Scientist: The surface this nanobody covers is a largely nonpolar helix face, with neighboring loops and strands, on a DUF2922 domain-containing protein from Clostridiaceae.

The target sequence is: MNQRLELNFVKTDGAGARISLPNPDTSLEAEAVQNAMEAMIATDVFAPGGVALAAAQSARIVTTEITELDFEV

The starting nanobody is: QVQLQESGGGLVQAGGSLRLSCAASGINVAYENWAWYRQTPGKQRERIAIIFFFGITDYVDSVKGRFTISRDDAKNTMYLQMNSLIPEDTAVYYCNLFDFSPSYKRDFWGRGTQVTVSS

Here is the predicted structure of the unmutated complex.
């Protein structure tokens, strides 16, 4: 099962920014993720496209499942 | 009580390498963030590297490509691999463990370890 953690932010110019992290710990609590997103904003270490992050918008775990169908072509 | 202990500092010739460690006790580091700072006499402490609990890292320009921050949560330890050292890297290096949680705001510091790079 392929999983990723998507962190969605609003930048200071009002545009969205998404950061995707592979292999998340699935026992993560929402508060822990939000606190880490707030730390990213407060430390000003991530500026996608040169524009700083202003607020945490949302976070989600995305799970992808692929089932190969068996047929002759 | 939370304690942070740096190790791995010392004297090294220019071009050499050192590996700093910072071990935490009295706290679960799994959702905490770490940083390395350095300070030279007469100057303010400068954050040089940062690592978040889910692995995002950043560095100041003066150390990019030479220094690598990492963490091992199973050992409650953060590391700084310092390569291609130059005399300007001479400083006291501090580890910092922090978060901005409303439930448990944390900002802990080690005592520092001296790094001296001779030319």
């Amino acid at each position: 099962m392929n999983q990723r953690l998507e962190l969605n932010f609003v930048k200071t110019d009002g545009a969205g920014a998404r950061i995707s992290l592979p292999n998340p710990d699935t026992s993560l609590e929402a508060e822990a993720v939000q606190n880490a997103m707030e730390a990213m904003i407060a430390t000003d270490v991530f500026a996608p496209g040169g524009v700083a992050l202003a607020a945490a918008q949302s976070a989600r775990i995305v799970t992808t499942e692929i089932t190969e169908l068996d047929f002759e072509v | 009580q939370v304690q942070l202990q740096e190790s791995g500092g010392g004297l090294v010739q220019a071009g050499g390498s050192l590996r700093l460690s910072c071990a935490a006790s009295g706290i679960n580091v799994a959702y905490e963030n770490w940083a390395w700072y350095r300070q030279t006499p007469g100057k303010q402490r400068e954050r040089i590297a940062i690592i978040f609990f889910f692995g995002i890292t950043d560095y100041v320009d003066s150390v990019k490509g030479r220094f690598t921050i990492s963490r091992d949560d199973a050992k409650n330890t953060m590391y700084l691999q310092m390569n291609s050292l130059i005399p300007e890297d001479t400083a006291v290096y501090y580890c910092n463990l922090f978060d901005f949680s409303p439930s448990y705001k944390r900002d802990f510091w080690g005592r520092g370890t001296q790094v001296t790079v001779s030319s």

Colleague: Numbering runs sequentially along each chain, without an antibody scheme. All structures and effects on binding here are computed estimates, untested by experiment.

Scientist: What happens with Y31M in CDR1 and F52V in CDR2?

Colleague: The pair ranks worse. The binder's Tyr31 originally rests against target Leu28 and Ala32, and its Phe52 covers target Ala39, Met40 and Val45. Removing both rings may leave that surface poorly filled, but the new contacts cannot be modeled reliably.

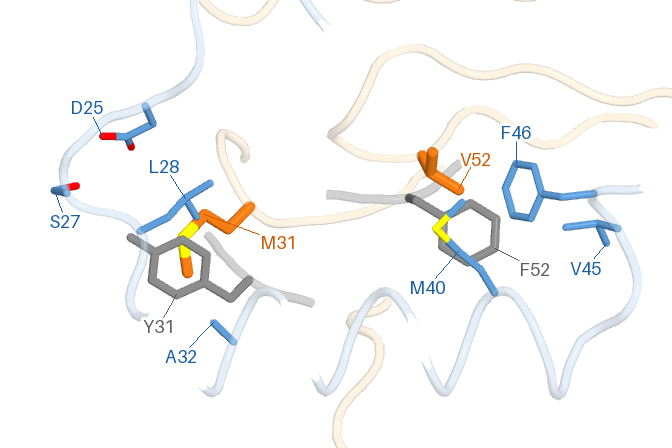
F52V and Y31M near target Leu28, Ala32, Met40 and Val45, with old side chains gray, new ones orange and target residues blue. Only one of the repeated predictions is pictured each time, with dashes for its possible hydrogen bonds; a bond that most other predictions lack is treated as absent in the text.

Scientist: And Y31E alone?

Colleague: The predicted effect is neutral, so the starting sequence remains our working design. Glu31 still touches target Ala32 but loses Leu28, suggesting that the ring is dispensable in this setting.

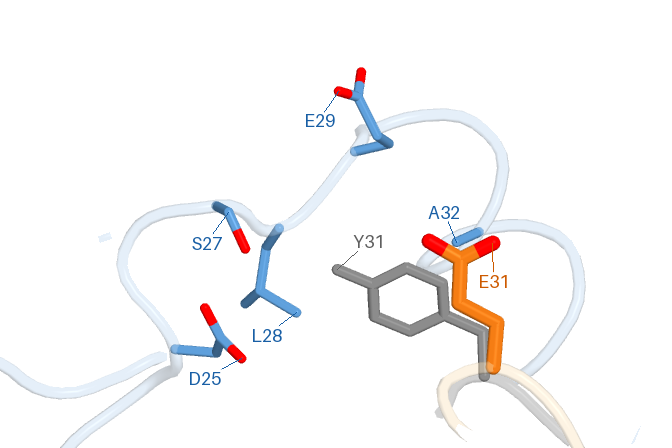
Y31E beside target Leu28, Glu29 and Ala32.

Scientist: How about N33S in CDR1 with F52Y?

Colleague: That is a predicted loss. The binder's Asn33 only grazes target Ala39, while Phe52 lies on nonpolar side chains. Burying a tyrosine hydroxyl there could be costly, though the placement is uncertain and either mutation could be responsible.

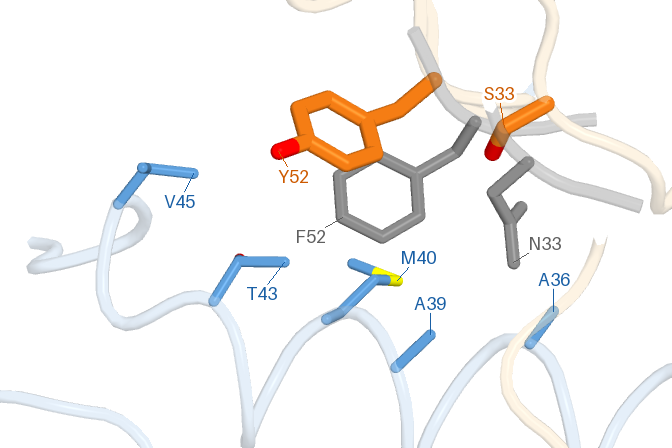
F52Y and N33S near target Ala39, Met40 and Val45.

Scientist: What about I50F and F54I, both in CDR2?

Colleague: Together they are expected to hurt. The binder's Ile50 meets target Thr43 and Val45, and Phe54 reaches Leu7, Leu21, Ala36 and Met40, between the strands and helix. No dependable arrangement emerges. Both positions stay hydrophobic, so shape may matter.

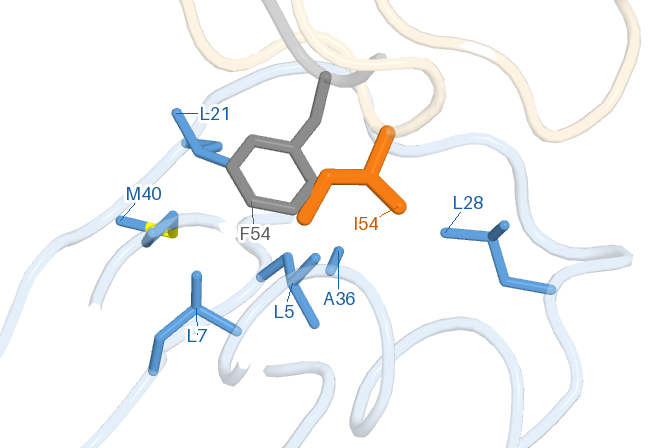
F54I among target Leu7, Leu21, Ala36 and Met40.

Scientist: Suppose we combine I50M with F53W in the same loop?

Colleague: That design is expected to be a weaker binder. Phe53 normally lies against target Leu28, Ala32 and Ala36. Tryptophan might crowd them, or flexible methionine might fit Thr43 and Val45 less well than isoleucine. The model is too uncertain to tell.

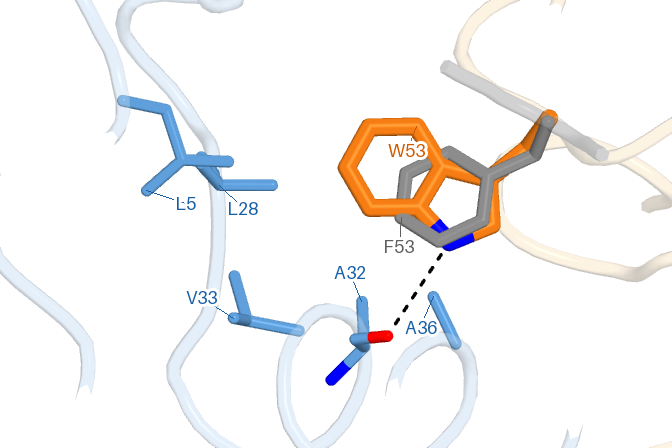
F53W beside target Leu28, Ala32 and Ala36.

Scientist: What do F53D and D58Y do in CDR2?

Colleague: Their predicted effect is negative. Aspartate brings charge to the position facing target Leu28, Ala32 and Ala36, while tyrosine adds bulk where the binder's Asp58 touches target Val45. Burying charge is a plausible penalty, but no reliable structure supports that explanation.

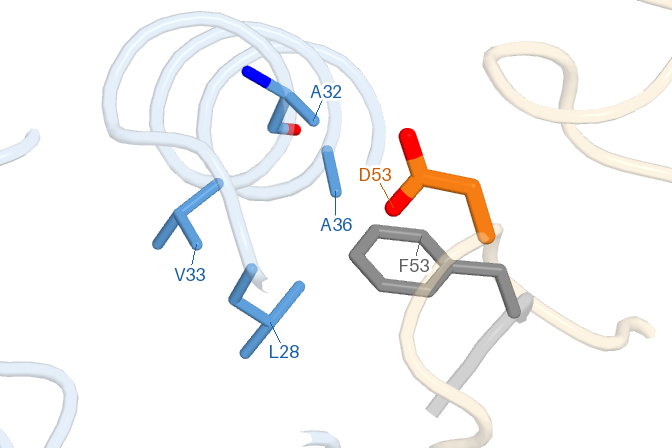
F53D near target Leu28, Ala32 and Ala36.

Scientist: And F53I by itself?

Colleague: It ranks about the same and is not kept. Ile53 preserves the contacts with target Leu28, Ala32 and Ala36, and the binder's Phe54 picks up Leu5 and Val33. A smaller hydrophobic side chain apparently suffices at 53.

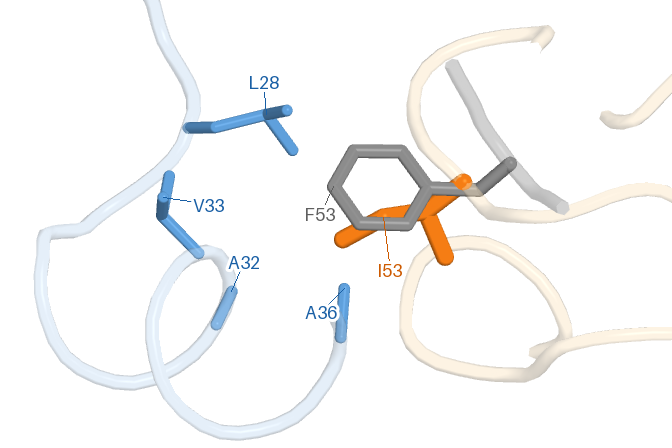
F53I against target Leu28, Ala32 and Ala36.

Scientist: How does A30R in CDR1 fare with D58N?

Colleague: This is a predicted gain, and both enter the working design. Ala30 has no lasting contact, whereas Arg30 forms a salt bridge with target Asp25 and a hydrogen bond to Ser27. Asn58 stays against target Val45 and bonds to its backbone, which may suit an amide better than a carboxylate. The binder's Tyr31 also bonds to the Ser27 backbone, and Phe52 reaches Phe46. Neither mutation can claim the credit alone.

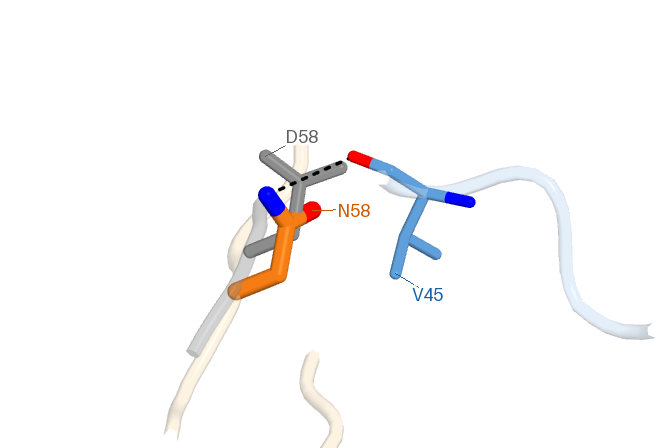
D58N beside target Val45.

Scientist: From there, what about R30Y with Y31D?

Colleague: The combination is expected to hurt, and its geometry is unclear. It removes the arginine that engages target Asp25 and Ser27, and the ring lying against Glu29 and Ala32. Extra negative charge near that acidic loop may also be unfavorable.

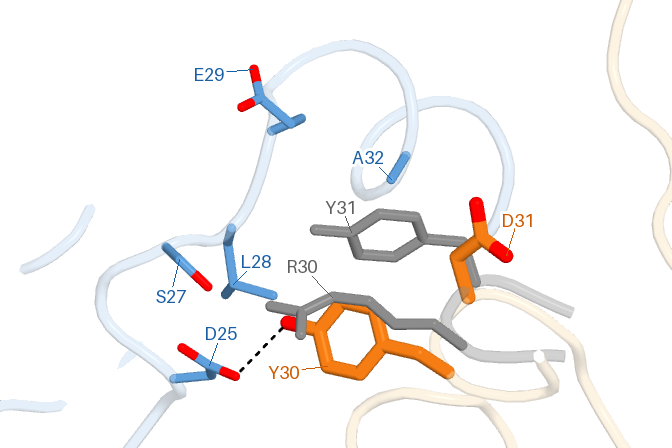
R30Y and Y31D near target Asp25, Ser27 and Glu29.

Scientist: And Y31E together with F52H?

Colleague: That ranks far worse, with no trustworthy placement. Histidine is more polar than the phenylalanine covering target Ala39, Met40, Val45 and Phe46, which makes it a suspect. Y31E is neutral in the starting design, but here it removes a tyrosine bonded to the target's Ser27 backbone, so it could contribute too.

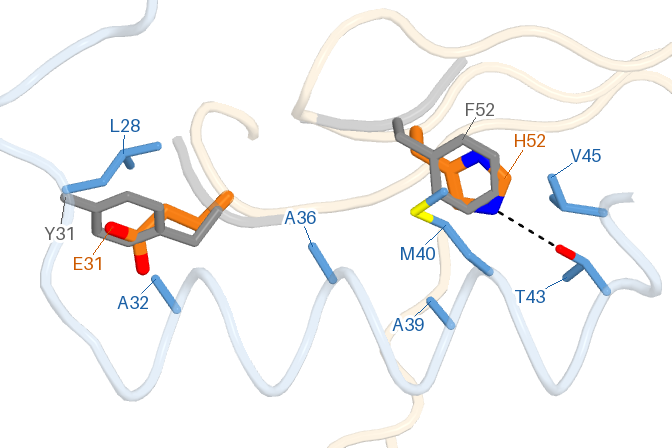
F52H and Y31E near target Ala32, Ala39, Met40 and Val45.

Scientist: What does I50D do?

Colleague: This single mutation brings a large predicted loss. The binder's Ile50 sits against target Thr43 and Val45. The new contacts are unresolved, but aspartate probably sacrifices that nonpolar fit and pays to shed its surrounding water.

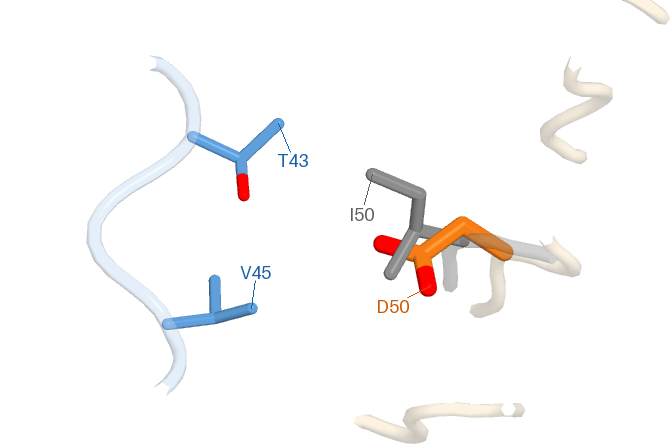
I50D beside target Thr43 and Val45.

Scientist: How about F52H with F100E in CDR3?

Colleague: The predicted effect is strongly negative. Besides changing the ring over target Met40 and Phe46, this replaces the binder's Phe100, which touches Glu38, Ala39 and Ala42. Glutamate could repel target Glu38, although no firm structure shows it. Both designs with His52 fare poorly, but neither isolates it.

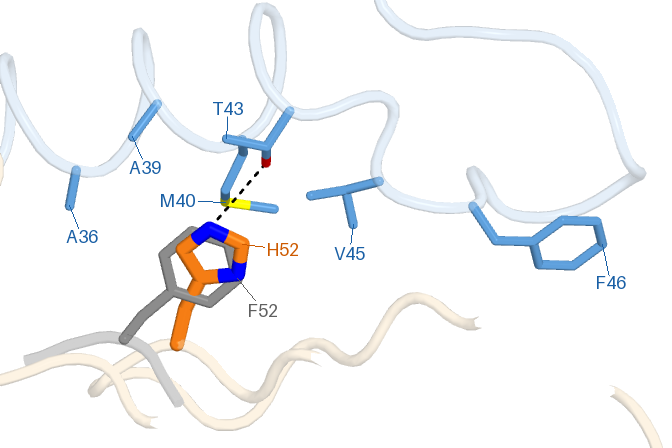
F52H near target Ala39, Met40, Val45 and Phe46.

Scientist: What comes of Y31N and N33T?

Colleague: We expect a weaker binder. Asparagine may not reproduce Tyr31's reach to target Ser27, Glu29 and Ala32, and threonine adds branching where Asn33 skims Ala39. The complex is too poorly defined to settle the cause.

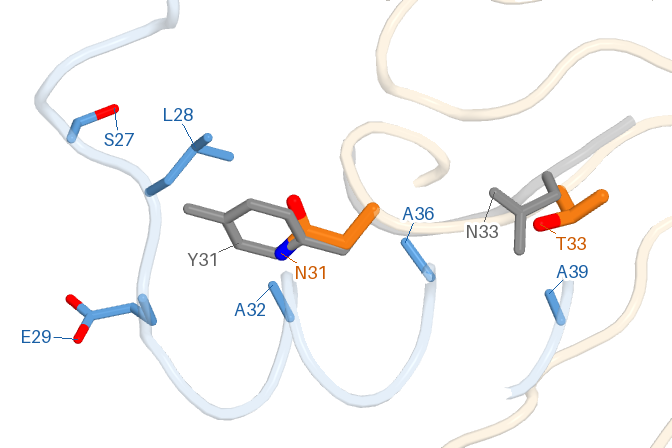
Y31N and N33T near target Ser27, Glu29, Ala32 and Ala39.

Scientist: And F100V with Y104H, both in CDR3?

Colleague: They are expected to help, and both join the working design. Val100 retains the contacts with target Glu38, Ala39 and Ala42. His104 just brushes target Asn35, where Tyr104 has no consistent contact. The binder's Ser101 gains a hydrogen bond to Asn35 and Ser103 one to Glu31, while Phe52 loses Val45. The pair may let CDR3 settle better against the helix.

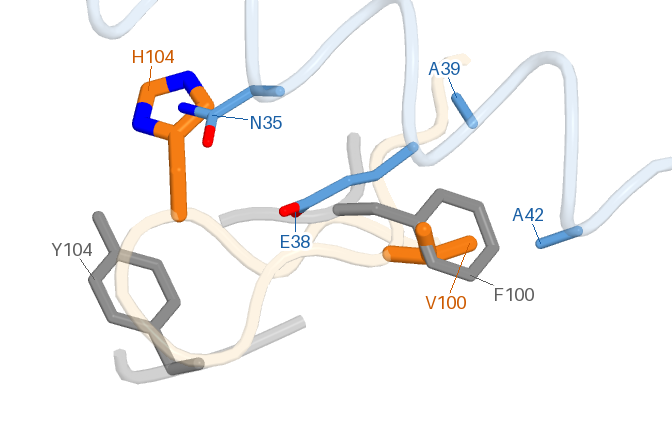
F100V and Y104H beside target Asn35, Glu38, Ala39 and Ala42.

Scientist: What is the effect of F53Y?

Colleague: It ranks far better and is carried into the working design. Tyr53 keeps phenylalanine's contacts with target Leu28, Ala32 and Val33, gives up Ala36, and hydrogen-bonds to the Glu29 backbone. The hydroxyl plausibly anchors the ring at the edge of the nonpolar patch. Elsewhere, the binder's Arg30 trades its Asp25 salt bridge for a bond to the Ser27 backbone, Tyr31 bonds to Glu29, Phe54 exchanges Leu21 for Leu28, and Ser103 loses its bond to Glu31.

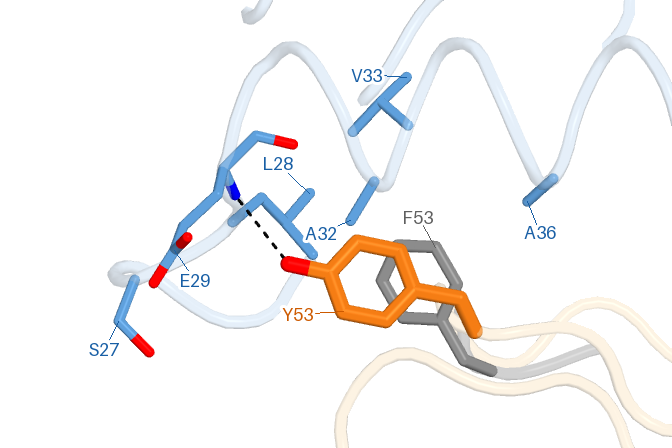
F53Y beside target Leu28, Glu29, Ala32 and Val33.

Scientist: What about Y31F with F54L?

Colleague: The predicted loss is large. Phe31 touches target Leu28 and Ala32 but lacks the hydroxyl to bond with Glu29. Leu54 keeps Leu5, Leu7 and Ala36 and adds Leu21, yet loses Leu28, Val33, Met37 and Met40, suggesting it underfills the pocket. The binder's Arg30 regains its Asp25 salt bridge, evidently without compensating. The mutations' shares remain unknown.

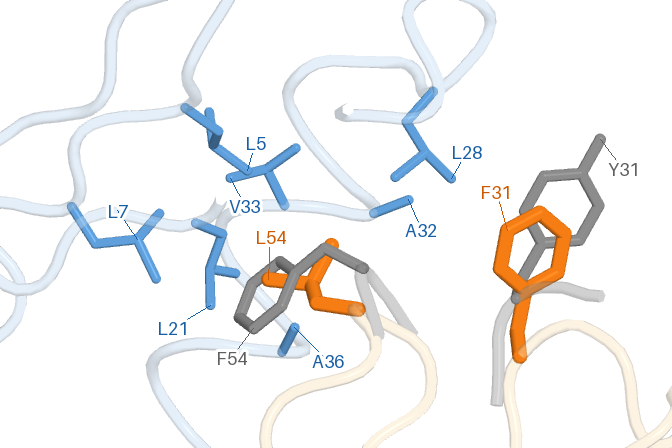
F54L and Y31F near target Leu5, Leu7, Leu28, Ala32 and Val33.

Scientist: And F52V on its own?

Colleague: It ranks worse, so phenylalanine stays. Phe52 spans target Ala39, Met40 and Phe46, whereas Val52 touches only Ala36. The binder's Ile50 also loses Val45, and Val100 loses Ala39. Valine seems too short to cover this patch and support its neighbors.

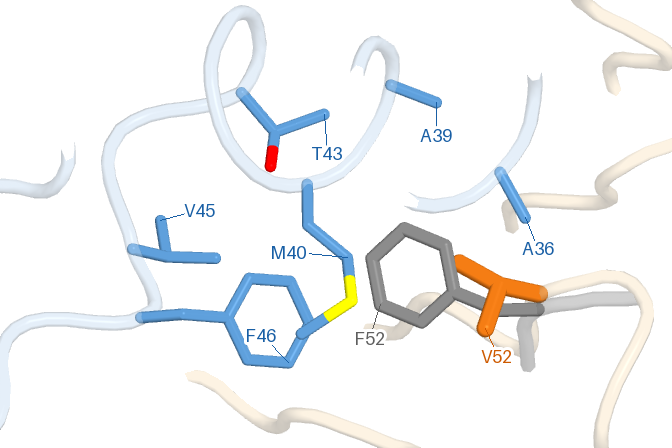
F52V near target Ala36, Ala39, Met40 and Phe46.

Scientist: Which design comes out best overall?

Colleague: The one carrying A30R, F53Y, D58N, F100V and Y104H. It is expected to be a much stronger binder than the starting nanobody, and its interface is modeled with confidence.

Its sequence is: QVQLQESGGGLVQAGGSLRLSCAASGINVRYENWAWYRQTPGKQRERIAIIFYFGITNYVDSVKGRFTISRDDAKNTMYLQMNSLIPEDTAVYYCNLFDVSPSHKRDFWGRGTQVTVSS

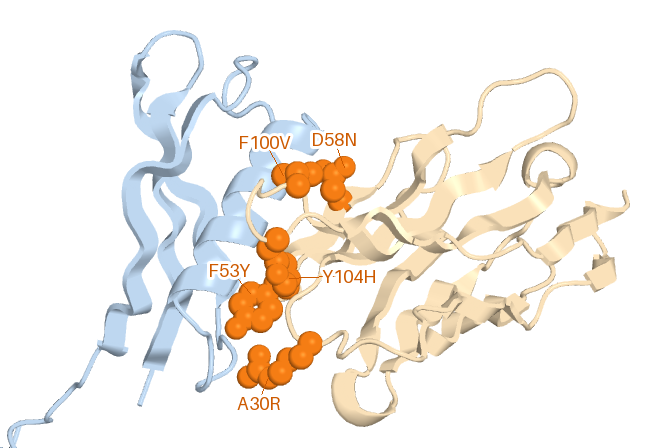
The final complex, with the target pale blue, the binder pale orange and side chains that differ from the start as orange spheres.

Scientist: So what does this target want from a binder?

Colleague: The predictions favor a hydrophobic center supplied by CDR2: Ile50 against target Thr43 and Val45, Phe52 over Ala39, Met40 and Phe46, Phe54 between the helix and strands, and Ile56 against Leu21, Met40 and Phe46. The clearest single gain comes from Tyr53, which combines nonpolar contact with a bond to the target's Glu29 backbone.

Around that center, they favor hydrogen-bonding side chains: the binder's Arg30 and Tyr31 toward target Ser27 and Glu29, Asn58 and framework Arg47 toward the Val45 and Thr43 backbones, and Ser101 toward Asn35. In CDR3, Phe98 rests on target Thr43, and a compact valine suffices at 100.

They argue against aspartate at binder position 50 and valine at 52. More tentatively, since the evidence comes from paired mutations, they discourage polar rings at 52, charge or extra bulk at 53, and smaller side chains at 54.